Substitutions in a minibinder against a Pseudomonadota chemotaxis protein

The target is a chemotaxis protein from Pseudomonadota, or possibly one domain of it.

Target sequence: MEELIAIGAALIAGLAALYARWSAHEAKKANDIGRLNALLALRQHYLELMNHQVKLAEFLKSSPSGTQAARETYAELDTKLRDVSREIEKYHGNLVSERT

Starting binder sequence: SDEKEKKKEELKEKLKKAEDVEEVIKLIAEAGEIGGVNGKVKMLLDALIVYKEKGKDPKEVIKAVKEYAKETGDERLLEYAREIEKLIDKYLQ

Predicted starting complex, target first:
């Protein structure tokens, strides 16, 4: 566990050092792309979980409390999805402005 | 793609005709080849819906999926199956 965290930190540090040898613009751009890709994957994950809750609500439809529990989980995931989408827009705006 | 969507639809049709949990597990494995763990979970949920519609016991499917996940080392599928089992115990007694 701790070795995986240390390896991740070393990779991030290595990327920063490499981009310090290049322009700060290039290091910032590569870091933003990496973060954007992670956010897009997280967004897809929440969309999949939300779809699972729709199917769970159908499976549990004979139980009003079960259907309610699935709908509450869906709403929590939708909130997380909206938060991720806002973060994606920050990096999308940065990438568009860097291309011009 | 269109080909993956056609195959998913074929698997759902086969699921409606499945007569035992062994057929369900084969369909889950095929869904996993197309869509990974997410595909397996979607097929599991569809199987639970089908079993309930047919008046069969959804716990038969859950038990078989847990064994399949353990045998194949699919820890995420096992986690999903255990959570669904809790929902069955809590809401469908």
């Amino acid at each position: 566990m701790e070795e995986l965290i240390a390896i991740g930190a070393a990779l991030i540090a290595g990327l920063a050092a490499l981009y310090a040898r290049w322009s700060a613009h290039e290091a910032k751009k590569a870091n933003d792309i990496g973060r954007l890709n992670a956010l897009l994957a997280l967004r897809q994950h929440y969309l999949e979980l939300m779809n699972h809750q729709v199917k769970l609500a159908e499976f549990l439809k004979s139980s009003p409390s079960g259907t309610q529990a699935a709908r509450e989980t869906y709403a929590e995931l939708d909130t997380k999805l909206r938060d991720v989408s806002r973060e994606i827009e920050k990096y999308h705006g940065n990438l568009v402005s860097e291309r011009t | 793609s269109d080909e993956k969507e056609k195959k998913k639809e074929e698997l759902k049709e086969k699921l409606k005709k499945a007569e035992d949990v062994e057929e369900v597990i084969k369909l889950i494995a095929e869904a996993g080849e197309i869509g990974g763990v997410n595909g397996k979970v979607k097929m599991l949920l569809d199987a639970l819906i089908v079993y309930k519609e047919k008046g069969k016991d959804p716990k038969e499917v859950i038990k078989a999926v847990k064994e399949y996940a353990k045998e194949t080392g699919d820890e995420r599928l096992l986690e999903y199956a255990r959570e669904i089992e809790k929902l069955i115990d809590k809401y469908l007694q």

All structures and binding effects described here are computed predictions, not measurements.

In round 1, carrying N to F at position 38 and R to H at 76, the binder is probably far weaker than the starting design. Binder N38 hydrogen-bonds to target H52 and rests against E48, while binder R76 only grazes target H45. The variant cannot be placed reliably, but phenylalanine cannot supply that hydrogen bond, which may contribute. The starting design remains the current lead.

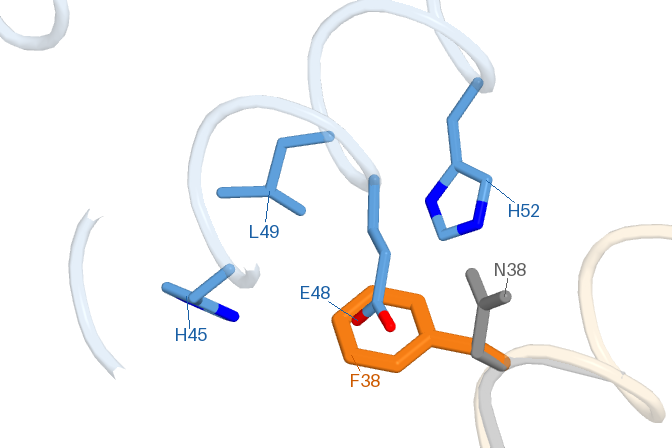
N to F at position 38, overlaid on the earlier pose, with the old side chain gray, the new one orange, and target H45, E48, L49 and H52 blue. The close-ups each come from a single predicted structure, whose polar contacts are dashed; the text follows the consensus of the predictions, so the two can differ.

Round 2 evaluates K to E at position 42, L to P at 48 and I to K at 49, and the predicted effect is strongly unfavorable. In the current lead, K42 lies against target K55, and binder L48 and I49 both meet target F59. No dependable complex emerges. Proline probably disturbs binder helix 3, and lysine puts a charge beside an aromatic ring.

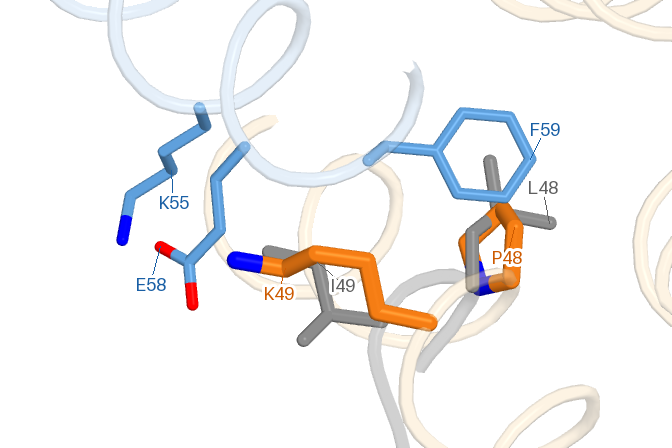
L to P at position 48 and I to K at 49, with target K55, E58 and F59.

In round 3, N to S at position 38, I to K at 49 and Y to F at 91 appear to leave the modelled binder much worse at binding. Its position is uncertain. Serine may be too short to reach target H52, lysine replaces branched nonpolar packing on target E58 and F59, and the ring beside target S65 and G66 loses its hydroxyl.

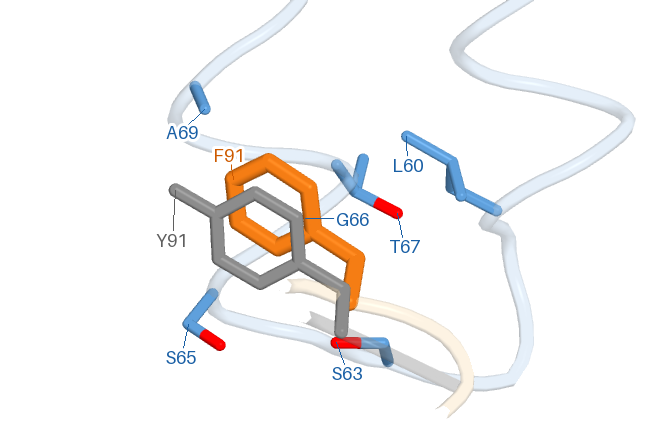
Y to F at position 91, near target L60, S65 and G66.

The round 4 variant, with L to T at position 45, R to I at 76 and Y to R at 91, shows much poorer predicted binding. Binder L45 sits among target H52, K55 and L56, which the smaller, more polar threonine would probably cover less well. Losing the binder's Y91 ring may also matter, although the new contacts are unresolved.

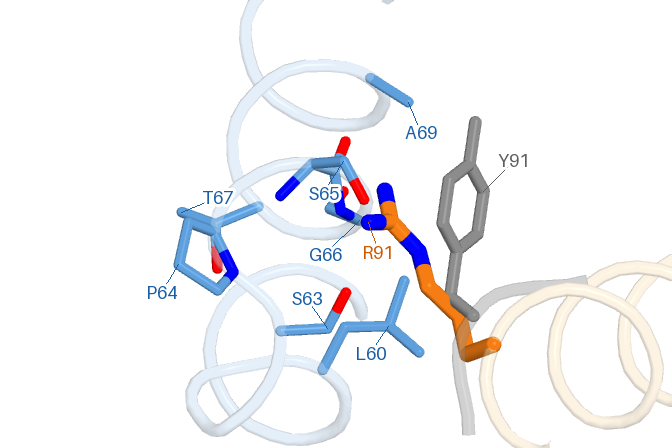
Y to R at position 91, near target S63, S65 and G66.

With N to E at position 38 and Y to T at 91, the round 5 binder is probably far weaker than the current lead. It finds no settled orientation. Glutamate would bring a negative charge close to target E48, and threonine offers target S65 and G66 much less surface than tyrosine does.

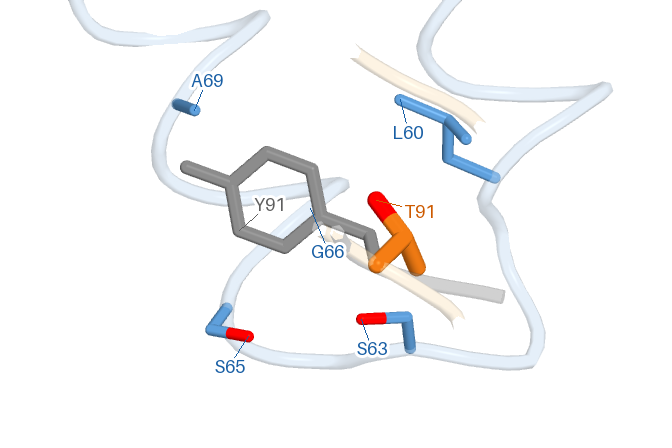
Y to T at position 91, beside target S65, G66 and A69.

Round 6 tests K to E at position 42, P to G at 58 and Y to D at 91, and the computed call is strongly unfavorable. The original residues touch target K55, F59 and the S65–G66 pair, respectively. No reliable structure separates the effects, but glycine and aspartate plausibly give up packing that the two rings provide.

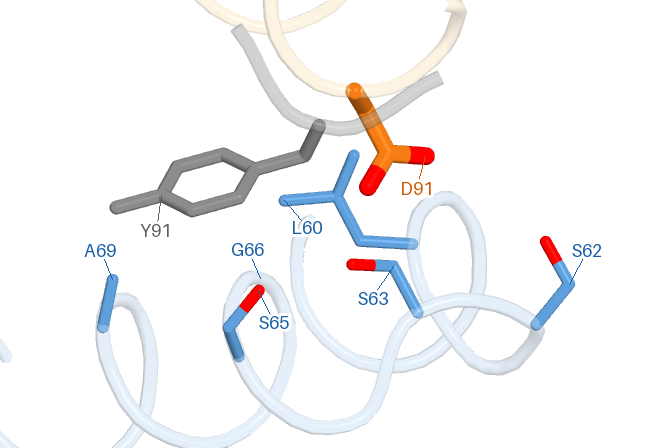
Y to D at position 91, with target S62, S63, S65 and G66.

In the round 7 model, L to I at position 45, P to Q at 58 and L to S at 92 appear to leave binding much worse. Binder P58 and L92 both touch target F59, and L92 also reaches target L60. Polar replacements may suit this greasy patch poorly, while isoleucine reshapes the side chain facing target L56. The variant's own contacts are uncertain.

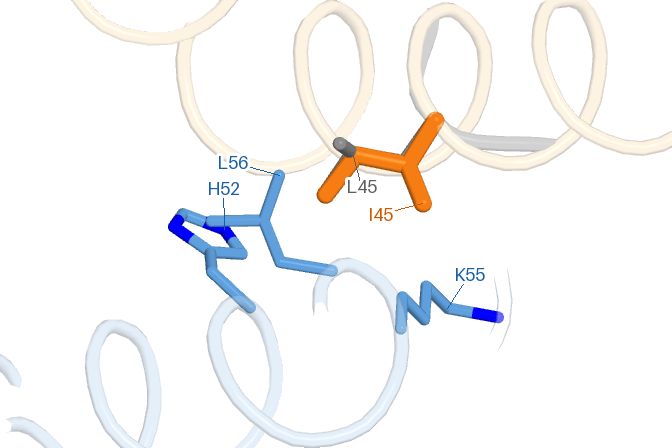
L to I at position 45, with target H52, K55 and L56.

The round 8 variant, with I to V at position 49, I to E at 88 and L to F at 92, shows far poorer predicted binding. All three original side chains lie against target F59. Burying glutamate there is a likely cost, though the model offers no trustworthy arrangement and either size change could contribute.

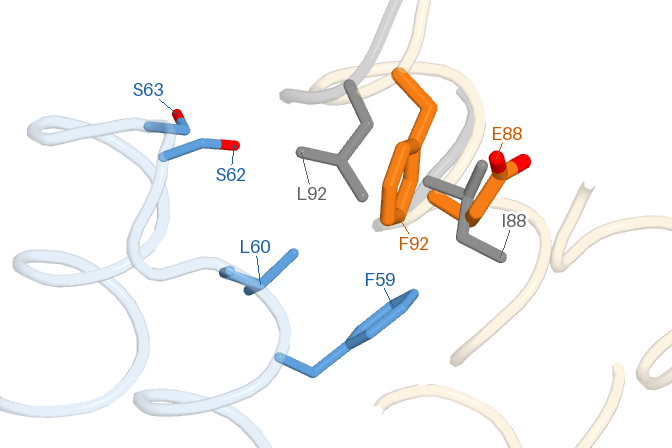
I to E at position 88 and L to F at 92, with target F59 and L60.

Carrying N to H at position 38, K to E at 42 and Y to S at 91, the round 9 binder is probably weaker than the current lead, still the starting design. The substitutions affect the hydrogen bond to target H52 and the packing on target K55, S65 and G66. With no clear placement, the cause remains open.

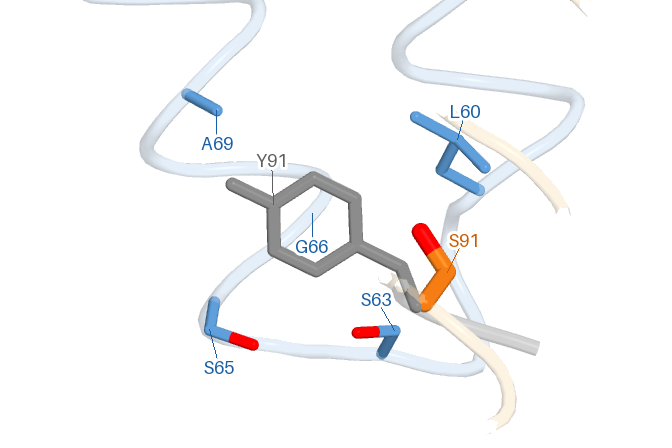
Y to S at position 91, near target S65, G66 and A69.

Round 10 evaluates I to L at position 49, R to F at 76 and E to Y at 83, and the prediction is strongly favorable. Binder E83, in helix 5, has no consistent partner, whereas Y83 lies against target L11 and L56 and hydrogen-bonds to Q53. Tyrosine suits such a site, pairing a nonpolar ring with a polar tip. Binder L49 keeps the contacts with target E58 and F59, and binder F76 only brushes target L49. Elsewhere, binder K52 loses its hydrogen bond to target S62, and binder E53 no longer sits close to the like-charged target E58. Y83 is a plausible contributor but is not tested alone. All three substitutions enter the current lead.

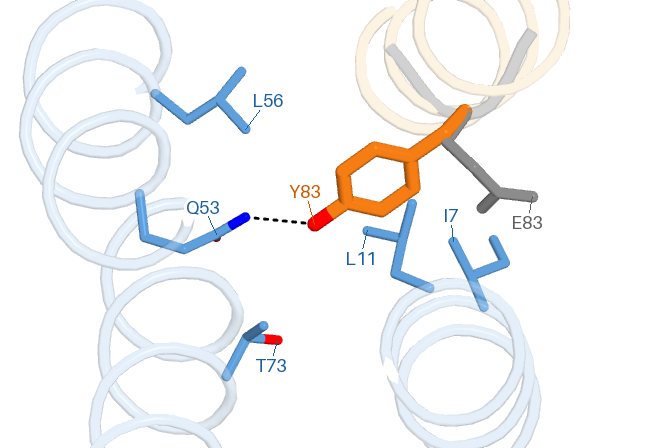
E to Y at position 83, with the old binder overlaid on the new pose beside target L11, Q53 and L56.

In round 11, K to I at position 42, F to Q at 76 and K to R at 90 appear to improve modelled binding. Glancing contacts give way to firmer ones: binder I42 meets target H52 and K55, Q76 meets target L15, and R90 meets target L4, where lysine only skimmed target M1. Binder Y80 also gains a hydrogen bond to target H52. Fuller packing and removal of a positive charge near target K55 may both help. This variant becomes the current lead.

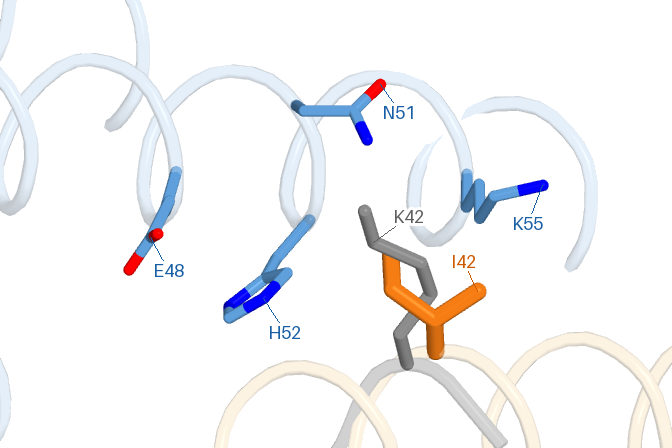
K to I at position 42, with target E48, N51, H52 and K55.

The round 12 variant, with I to D at position 42 and Q to F at 76, shows better predicted binding. D42 trades isoleucine's packing for a hydrogen bond to target N51 and a salt bridge with K55, a natural match for a short acidic side chain. F76 spans target L15 and L49, where glutamine packed only against L15. Binder N38 gains a hydrogen bond to target H45, Y80 switches its bond from target H52 to Q53, and binder Y83 again bonds to Q53. Neither substitution is isolated, and both join the current lead.

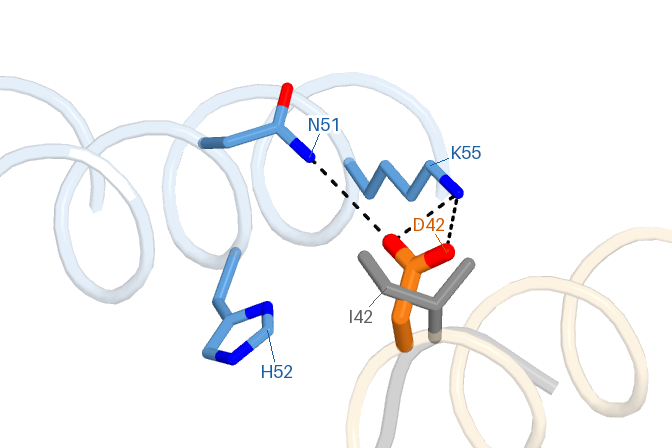
I to D at position 42, with target N51, H52 and K55.

With A to I at position 31 and Y to S at 80, the round 13 binder is probably far weaker than the current lead. Position 31 makes no lasting target contact in either form. Binder Y80 covers target H52 and L56 and bonds to Q53, whereas serine merely grazes target L11. Binder Y83 also loses its hold on target Q53 and L56, suggesting that the tyrosines support each other. A new contact between binder L49 and target K55 does not compensate, and an internal effect of I31 remains possible.

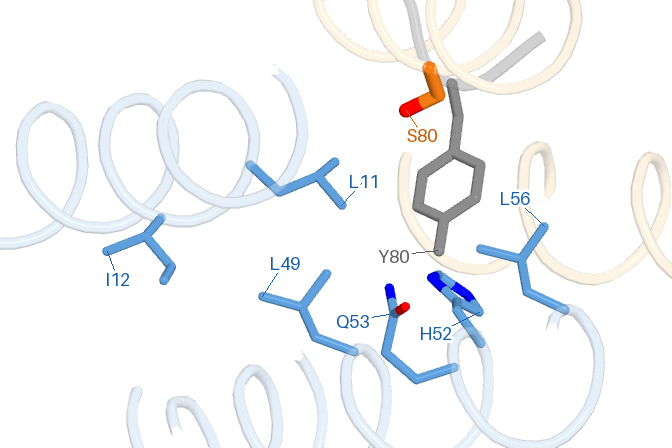
Y to S at position 80, with target L11, H52, Q53 and L56.

Round 14 tests D to Q at position 42, Y to L at 83 and Y to F at 91, and the computed effect is strongly unfavorable. Q42 loses the bonds to target N51 and K55, and L83 keeps only a faint touch on target L11. Binder Y80 lets go of target Q53 and L56, bonding to H52 instead, and binder N38 loses target H45. F91 still lies against target L4, S65 and G66, so the other two substitutions seem the likelier causes.

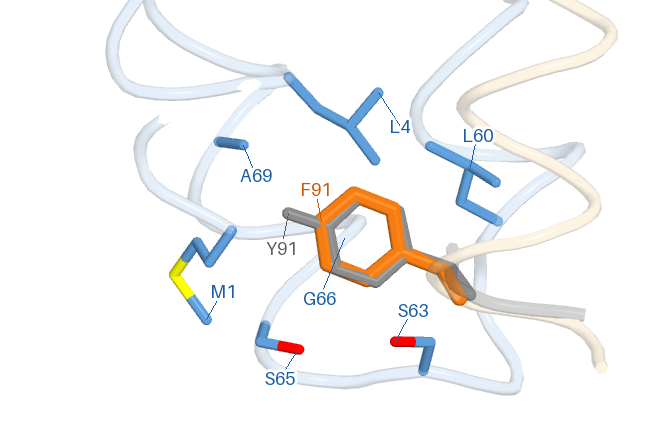
Y to F at position 91, with target L4, L60, S65 and G66.

In the round 15 model, I to M at position 84 and Y to W at 91 appear to leave binding much worse. Binder I84 scarcely reaches target L56, while Y91 fits among target L4, S65, G66 and A69. Tryptophan may be too bulky there, but the variant cannot be positioned well enough to tell.

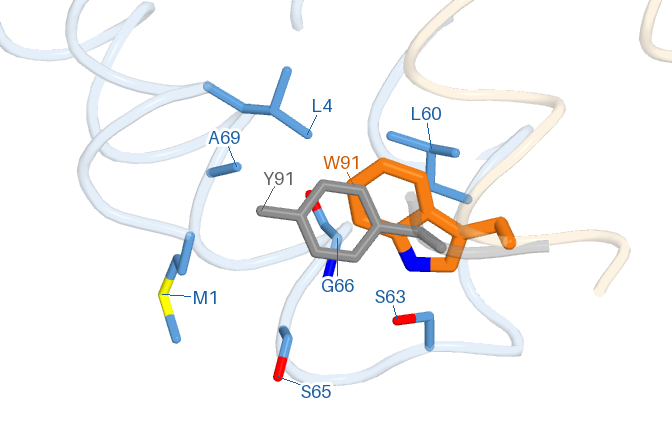
Y to W at position 91, overlaid on the earlier pose with target L4, S65, G66 and A69.

The round 16 variant, with D to L at position 42, L to M at 49 and L to V at 92, shows poorer predicted binding. L42 rests on target H52 and K55 without aspartate's polar bonds, and the shorter V92 keeps target F59 but loses L60. M49 preserves the existing contacts. Binder Y80 and Y83 leave target L56, and binder N38 loses target H45. These losses apparently outweigh new contacts from binder F76 to target H45 and from Y80 to target H52.

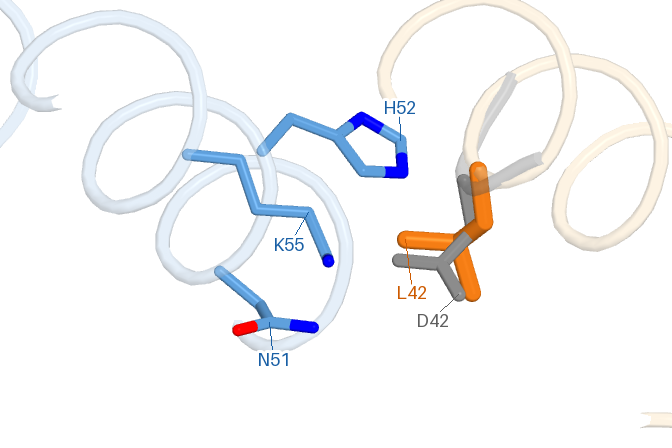
D to L at position 42, with target N51, H52 and K55.

Carrying V to A at position 41, Y to R at 83 and Y to W at 91, the round 17 binder is probably far weaker than the current lead. Its contacts cannot be assigned with confidence. Alanine would offer target H52 less surface than valine, arginine would place a charge beside target L11 and L56, and tryptophan may again crowd its site.

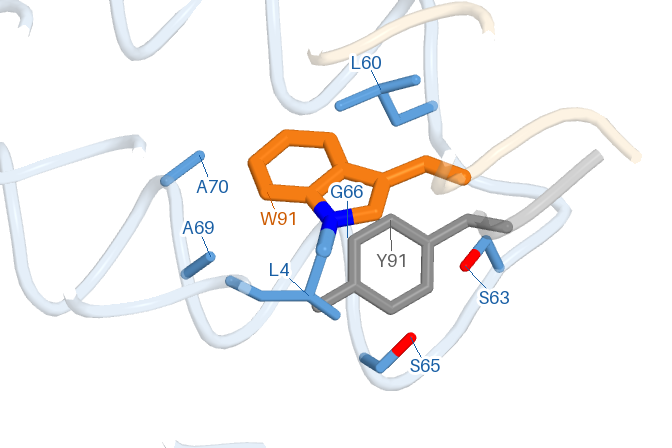
Y to W at position 91, with target L4, L60, G66 and A69.

Round 18 evaluates L to M at position 48, K to H at 86 and Y to R at 91, and the prediction is strongly unfavorable. M48 still meets target F59, while H86 loses marginal contacts with target L4 and I7. R91 keeps target S65 and G66 and adds a backbone hydrogen bond with S63, but gives up L4 and A69. Binder Y80 again loses target L56 while bonding to H52. The new hydrogen bonds seem not to repay the lost packing.

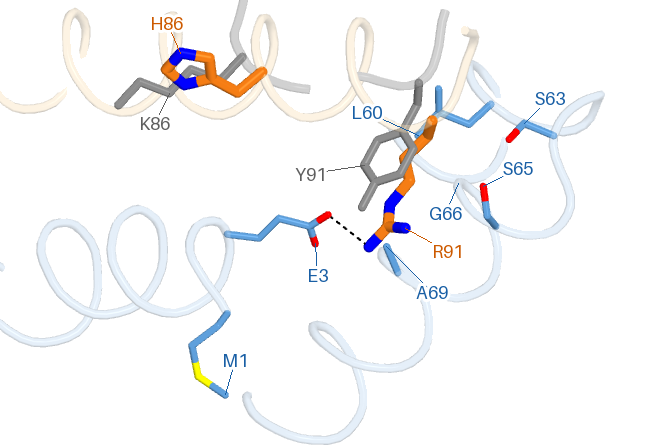
Y to R at position 91 and K to H at 86, with target S63, S65, G66 and A69.

The best design is that of round 12, predicted to bind far better than the start. Its net substitutions are K to D at position 42, I to L at 49, R to F at 76, E to Y at 83 and K to R at 90.

Final binder sequence: SDEKEKKKEELKEKLKKAEDVEEVIKLIAEAGEIGGVNGKVDMLLDALLVYKEKGKDPKEVIKAVKEYAKETGDEFLLEYARYIEKLIDRYLQ

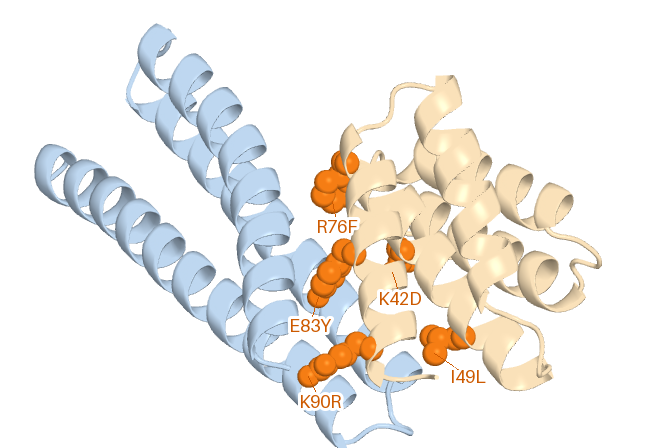
The final complex, with the target pale blue, the binder pale orange and side chains that differ from the start as orange spheres.

The predictions favor a binder that covers the target's nonpolar surface with helices 3 and 5. Binder L48, L49, P58, I88 and L92 surround target F59, with binder K52 bonding to its backbone, while binder V41 meets target H52, and L45 and L87 cover target L56. Along helix 5, the favored residues are tyrosines at 80 and 83, which pack while bonding to target Q53, phenylalanine at 76 against target L15 and L49, and R90 and Y91 against target L4. On helix 3, short polar side chains are favored: N38 for target H45, E48 and H52, and D42 and D46 for target K55.

The predictions disfavor polar or charged replacements in the nonpolar cluster around target F59, proline within helix 3, and loss of the binder's tyrosines at 80, 83 or 91. Every variant replacing Y91 fares worse, although each round combines substitutions, so preferences at single positions remain inferences.